Scientist: The target is a head-tail adaptor protein from Clostridium.

Target sequence: MNDMKNRKINILHYVEYENELGETDKKLDYLVKNIWAYYRHATTKETQQAIIANTEVQAVFKINWRNDIDLDCIIEYNGKKYYITDIDDLEGYKSDLKITAYTKDNYNENN

Starting minibinder: NNLTPEELEELRAKEFLKKPLLAQNIARHDIYSKDFKEAAKYVKELESLIKEFEKKFPKYKKDLVKFKVILKGFQKTLKKQEEREKKKNGGNN

A model of the two together, with the target as the first chain:
């Protein structure tokens, strides 16, 4: 029972692009693809209370340390997007990042 | 470890701020994905959470500065898009 990084995730960030009207807009693009992560979702007792008014499920990810992830990034895992609320660099030793994030439960955000 | 009442209040405020942060991040995603009906729900939630934080944690109002700027931007975007949809659809329903 250790924190094995045995799941593959993608990390997205916003990039600028020129839309059809010649205006600057933003879209999601991959910051990094197919990196190894530890993944744990919250148990039923951990998710009994939604953090905001809509239903959310908490997840914890742990990845190798890197300096290009911020709170605006989005984790993509198993067909779902996880919205980051906390990044813990474990006292700045450049070992791992522990990321707390939330996904919408079965809502049609991808439909 | 034994935290003072002031340190406990600061931790509670910091923990509460995860709520508007989550609403903000979801709203941003919905806006850039052009899902404006869904975005409107989270923009309203963000506004409500900012007001609740001000009431519960008035000492920490400076932590809302960025949230308020972003909220105003989201509201402007949604209003502009609502006007475009009315013009495109002839204002029908």
């Amino acid at each position: 029972m250790n924190d094995m990084k045995n799941r593959k995730i993608n990390i997205l960030h916003y990039v600028e692009y020129e839309n059809e009207l010649g205006e600057t807009d933003k879209k999601l693009d991959y910051l990094v693809k197919n990196i190894w992560a530890y993944y744990r979702h919250a148990t039923t007792k951990e998710t009994q209370q939604a953090i905001i008014a809509n239903t959310e499920v908490q997840a914890v990810f742990k990845i190798n340390w890197r300096n290009d992830i911020d709170l605006d990034c989005i984790i993509e895992y198993n067909g779902k997007k996880y919205y980051i609320t906390d990044i813990d660099d474990l006292e700045g030793y450049k070992s791992d990042l522990k990321i707390t994030a939330y996904t919408k439960d079965n809502y049609n955000e991808n439909n | 470890n034994n935290l003072t009442p002031e340190e406990l209040e600061e931790l509670r405020a910091k923990e509460f701020l995860k709520k508007p942060l989550l609403a903000q991040n979801i709203a941003r995603h919905d806006i850039y994905s052009k899902d404006f009906k869904e975005a409107a729900k989270y923009v309203k939630e963000l506004e409500s959470l900012i007001k609740e934080f001000e009431k519960k944690f008035p000492k920490y109002k400076k932590d809302l500065v960025k949230f308020k700027v972003i909220l105003k931007g989201f509201q402007k975007t949604l209003k502009k898009q609502e006007e475009r949809e009315k013009k495109k659809n002839g204002g029908n329903n």

Nothing here is measured: the structures and all effects on binding are a model's predictions. What does H29T, in the binder's first helix, do?

Colleague: Computed binding goes down sharply. His29 lies against target Leu28, Ile74, Lys81 and Tyr83, hydrogen-bonding to Tyr83 and, through its backbone, to Tyr14. With threonine, the binder cannot be placed reliably. A short, branched side chain probably cannot fill the ring's space.

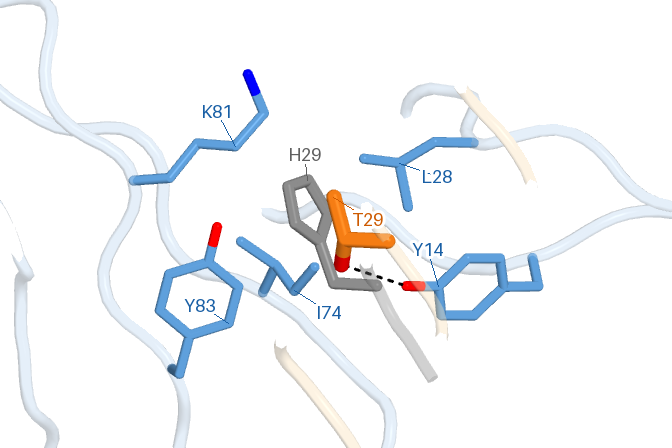
H29T near target Tyr14, Leu28, Ile74, Lys81 and Tyr83, with the old side chain gray, the new orange and target residues blue. These views use one predicted model apiece and draw its polar contacts as dashes; the text follows the consensus of the predictions, so the two can differ.

Scientist: What about A23L, in the same helix?

Colleague: It is predicted to bind far more weakly. Ala23 only grazes target Ile52, and leucine leaves no dependable binding arrangement, perhaps for lack of room. The starting design remains the parent.

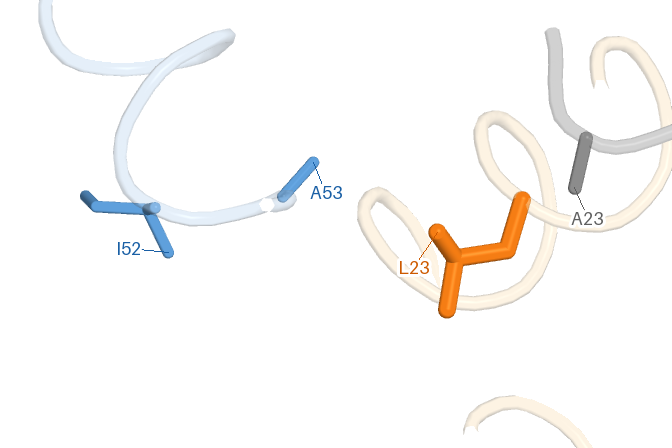
A23L beside target Ile52 and Ala53.

Scientist: And K18F, earlier in that helix?

Colleague: It underperforms badly in silico. Lys18 rests on target Thr85, whereas the variant's placement is uncertain. A rigid aromatic ring may suit this partly polar spot less than a flexible chain does.

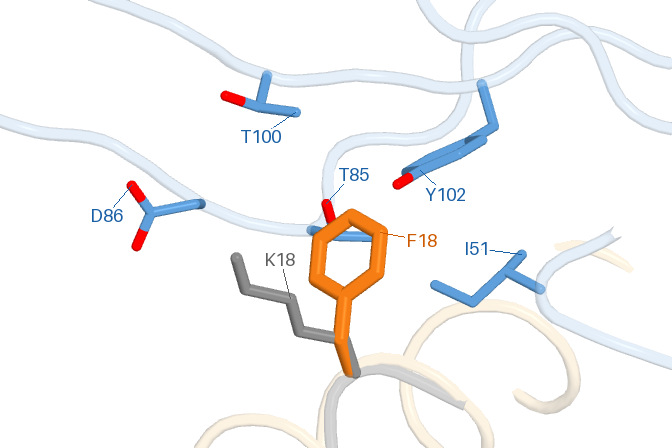
K18F laid onto the parent's pose, near target Thr85, Asp86 and Tyr102.

Scientist: How does D30Q, late in the first helix, fare?

Colleague: Predicted binding is weaker. Asp30 forms a salt bridge with target Lys104, while neutral glutamine merely brushes that lysine and Tyr83. Binder His29 also loses its hydrogen bond to target Tyr83, so the charge pair may steady its neighbor.

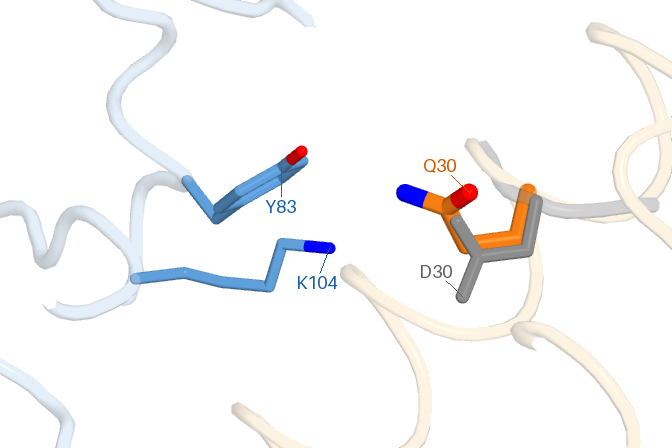
D30Q with target Tyr83 and Lys104.

Scientist: What happens with L22R, along the same helix?

Colleague: The modelled interaction gets much weaker. Leu22 nestles among target Ile52, Glu56, Thr85 and Tyr102, and arginine yields no convincing complex. Burying a long, charged side chain there is probably costly, even with a glutamate nearby.

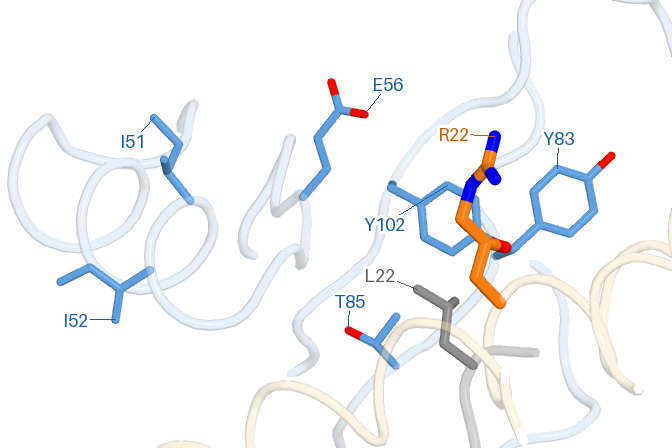
L22R among target Ile52, Glu56, Thr85 and Tyr102.

Scientist: Back at binder position 23, what does A23K do?

Colleague: Computed binding falls steeply. Alanine's light touch on target Ile52 again gives way to an unresolved placement. Since leucine and lysine both do this, size looks a likelier cause than charge.

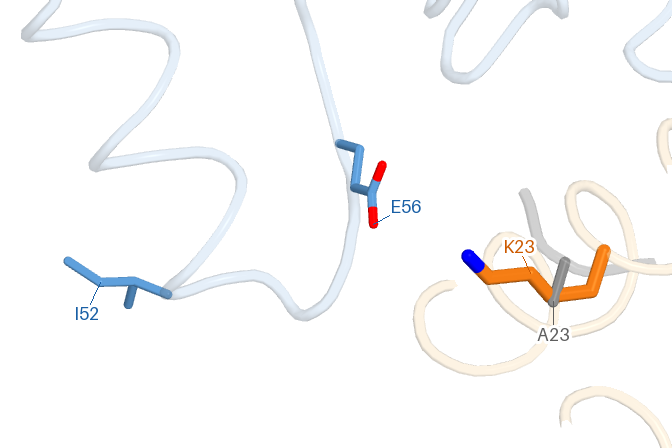
A23K near target Ile52 and Glu56.

Scientist: And D30A?

Colleague: Predicted binding is far weaker. The salt bridge to target Lys104 disappears, and alanine makes no lasting contact. Binder His29 also loses target Leu28 and its hydrogen bond to Tyr83. Glutamine may have cost less because it retains some reach and polarity.

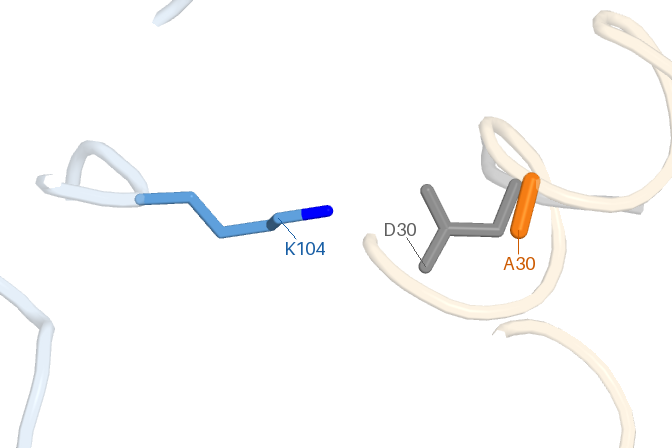
D30A opposite target Lys104.

Scientist: What about Y32Q, near the end of the first helix?

Colleague: It underperforms by a wide margin in silico. Glutamine still meets target Tyr14 and Lys26, as tyrosine does, and binder Ile26 gains target Tyr102. But binder Leu21 leaves target Thr85, and His29 loses target Lys81 and the Tyr83 hydrogen bond. The broad aromatic ring may help seat the helix.

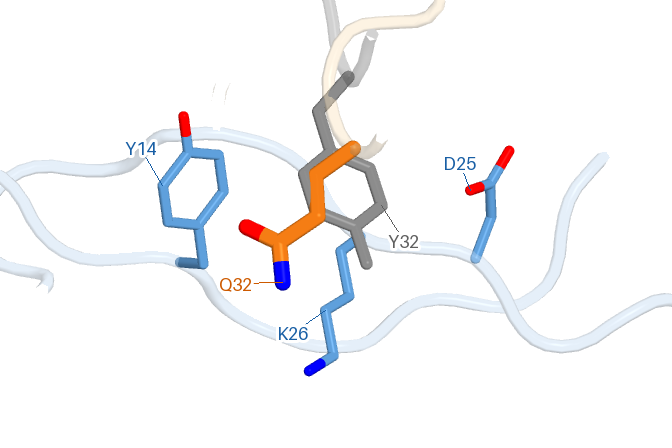
Y32Q with target Tyr14, Asp25 and Lys26.

Scientist: How does R84K, in the third helix, compare?

Colleague: The modelled interaction weakens greatly. Arg84 just skims target Glu23, and lysine has no persistent contact. Binder His29 loses target Leu28 and the Tyr83 hydrogen bond, but the contacts don't explain how so peripheral a change causes that.

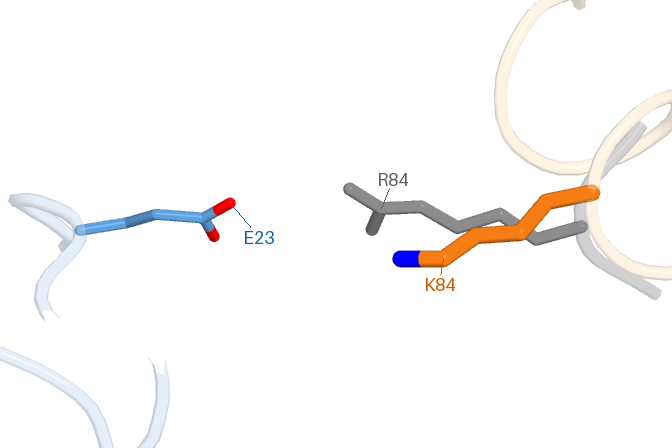
R84K near target Glu23.

Scientist: What does R28A do, back in the first helix?

Colleague: It is predicted to bind much more weakly. Arg28 leans on target Tyr14 and forms a salt bridge with Asp72. Alanine is too short to replace either interaction, which may be why no trustworthy pose emerges.

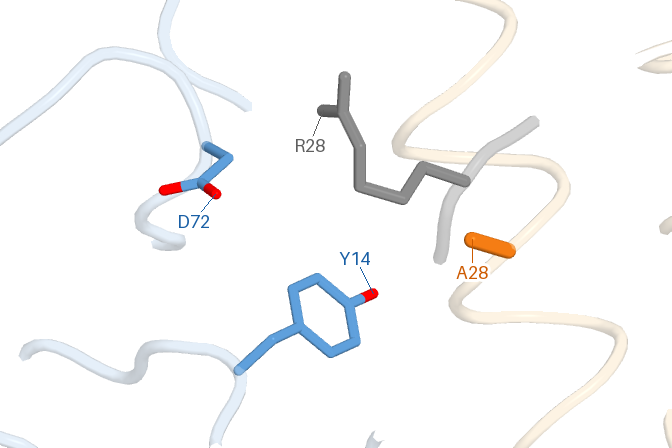
R28A facing target Tyr14 and Asp72.

Scientist: And nearby I26L?

Colleague: Computed binding drops a long way. Both side chains touch target Tyr83 and Lys104, though binder His29 loses target Leu28. That hardly accounts for so large an effect, but isoleucine's branching may matter to the fit.

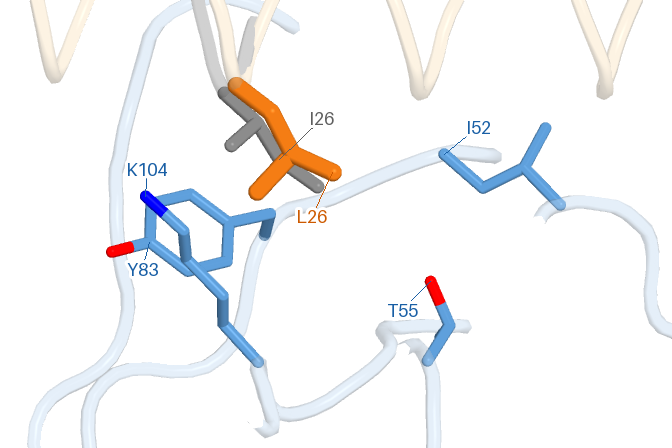
I26L among target Ile52, Thr55, Tyr83 and Lys104.

Scientist: What about K18Q?

Colleague: It underperforms the parent in silico. Glutamine keeps the contact with target Thr85 and adds a hydrogen bond to Tyr102, while binder Glu45 loses target Ile52. The new bond apparently doesn't compensate. Lysine's charge, missing from both replacements here, may also count.

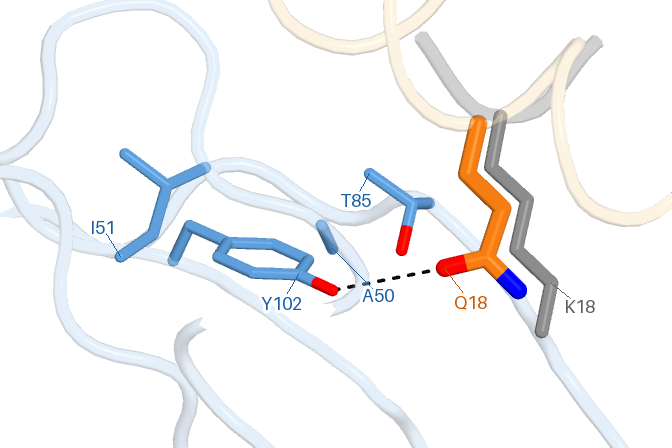
K18Q with target Ala50, Ile51, Thr85 and Tyr102.

Scientist: One residue along, how does K19I fare?

Colleague: Predicted binding is much weaker. Lys19 lies against target Ile52, and with isoleucine the binder finds no credible position. The contacts offer no clear reason, though isoleucine lacks lysine's reach, flexibility and charge.

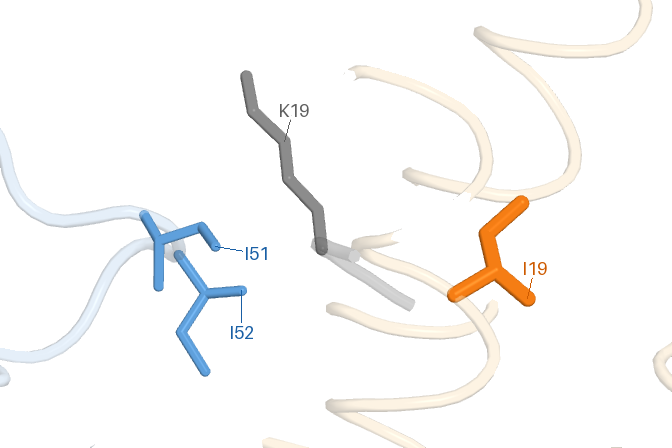
K19I laid onto the parent's pose, beside target Ile51 and Ile52.

Scientist: What happens with R28M?

Colleague: It is predicted to bind more tightly and becomes the parent. Methionine stays against target Tyr14 while giving up the salt bridge to Asp72. Taken with the alanine variant, this suggests that covering the tyrosine ring matters more than pairing charges. Methionine may provide that cover without the cost of drawing a charge out of water.

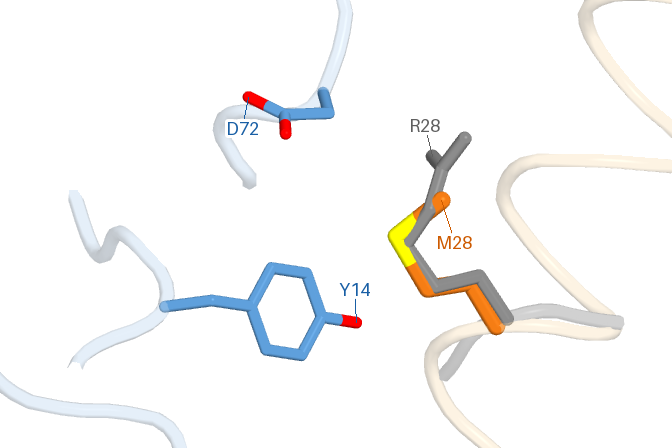
R28M facing target Tyr14 and Asp72.

Scientist: With Met28 in the binder, what does H29F do?

Colleague: The modelled interaction gets weaker, so His29 stays. Phenylalanine keeps the backbone bond to target Tyr14, still touches Ile74, Lys81 and Tyr83, and adds Leu28, but its ring cannot make the Tyr83 hydrogen bond. Binder Tyr32 slides from target Lys26 to Lys27 and Leu28, and binder Lys34 loses its salt bridge with target Asp25. A ring seems to do only part of histidine's job.

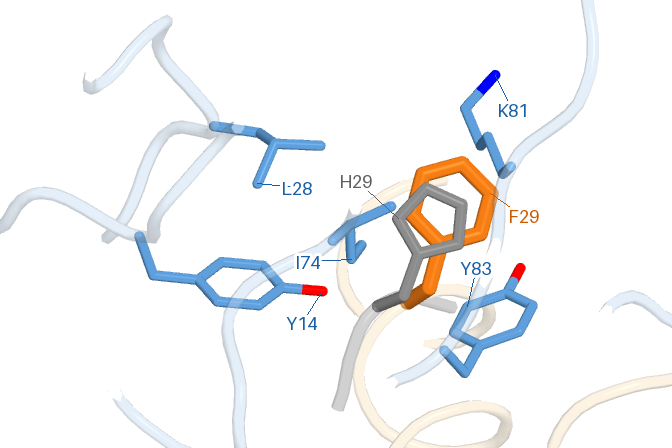
H29F among target Tyr14, Leu28, Ile74, Lys81 and Tyr83.

Scientist: And Y32E?

Colleague: Computed binding goes far down. Tyr32 covers target Tyr14 and Lys26, whereas glutamate leaves the docking uncertain despite that nearby positive charge. As with glutamine, losing the aromatic surface is the likely problem.

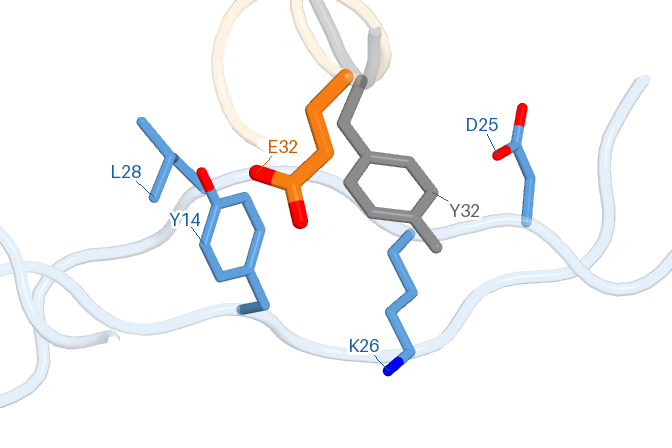
Y32E laid onto the parent's pose, with target Tyr14, Asp25, Lys26 and Leu28.

Scientist: What about R84E, in the third helix?

Colleague: It underperforms heavily in silico. Neither this parent's arginine nor the glutamate touches the target consistently, yet the binder shifts. Its Lys19, Asn25 and Ile26 gain target Asn54, Asp72 and Tyr102, respectively. Meanwhile its Leu21 leaves target Thr85, Leu22 leaves target Ile52, and Asn25 loses its hydrogen bond to the backbone of target Ile84. The cause of the shift is unclear.

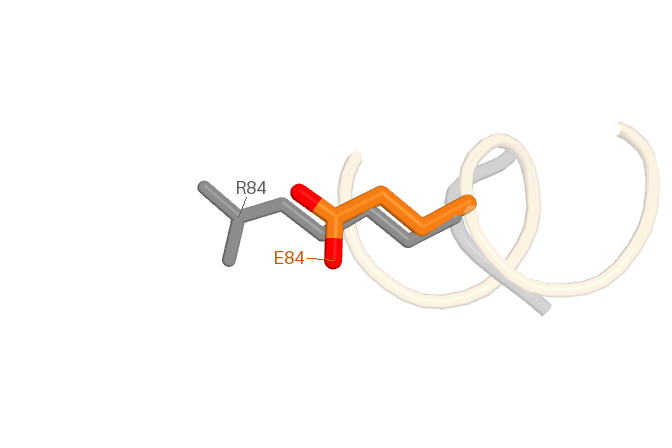
R84E with the parent laid onto the new pose and no target residue near enough to draw.

Scientist: How does E45I, in the second helix, compare?

Colleague: Predicted binding is stronger, and the change is kept. Like glutamate, isoleucine touches target Ile52, but it offers that nonpolar residue a nonpolar partner. Binder Leu49 now also reaches Ile52, and binder Tyr42 gains target Ala53, suggesting a snugger fit against this target loop.

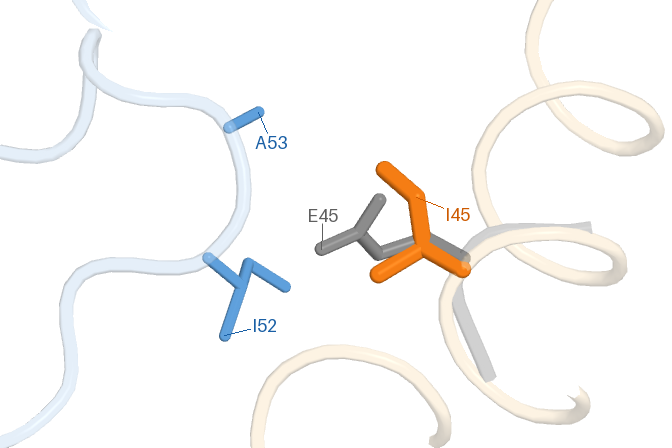
E45I beside target Ile52 and Ala53.

Scientist: Which design comes out best overall?

Colleague: The one carrying R28M and E45I. It is predicted to bind far more tightly than the start, and its interface is modelled with confidence.

Final sequence: NNLTPEELEELRAKEFLKKPLLAQNIAMHDIYSKDFKEAAKYVKILESLIKEFEKKFPKYKKDLVKFKVILKGFQKTLKKQEEREKKKNGGNN

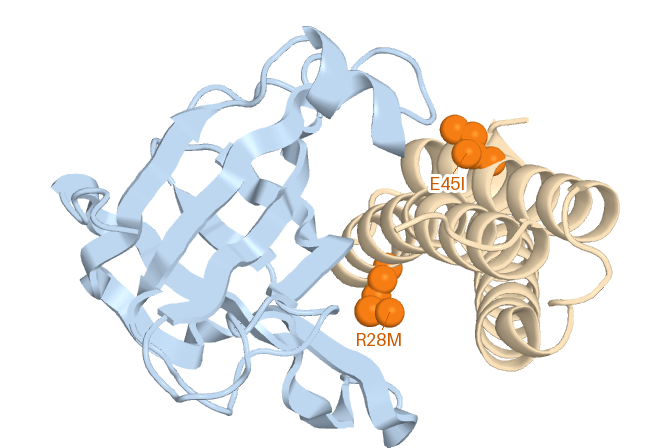
The final complex, with the target pale blue, the binder pale orange and the side chains changed by R28M and E45I as orange spheres.

Scientist: So what does this target want from a binder?

Colleague: The predictions favor an interface carried by the binder's first helix. Its nonpolar core puts Leu21 on target Leu71 and Thr85, Leu22 among target Ala50, Ile52, Thr85 and Tyr102, and Ile26 against target Tyr83 and Lys104. Target Tyr14 is best served by a long, uncharged side chain at binder position 28 and an aromatic one at 32. From the second helix, hydrophobic Ile45 joins Tyr42 and Leu49 around target Ile52.

They also favor specific polar partners: binder Asn25 for the backbone of target Leu71 and Ile84, the hydrogen-bonding ring of binder His29 for target Tyr83, and an acid at binder position 30 for target Lys104. Binder Lys34 and Glu38 add salt bridges to target Asp25 and Lys104, though no variant changes them, or binder Asn25, directly.

The predictions argue against bulk at binder position 23, arginine at 22, short side chains at 28 or 29, and hydrophobic replacements for Lys18 and Lys19. Even conservative changes deserve caution, since I26L and R84K both sharply lower computed binding.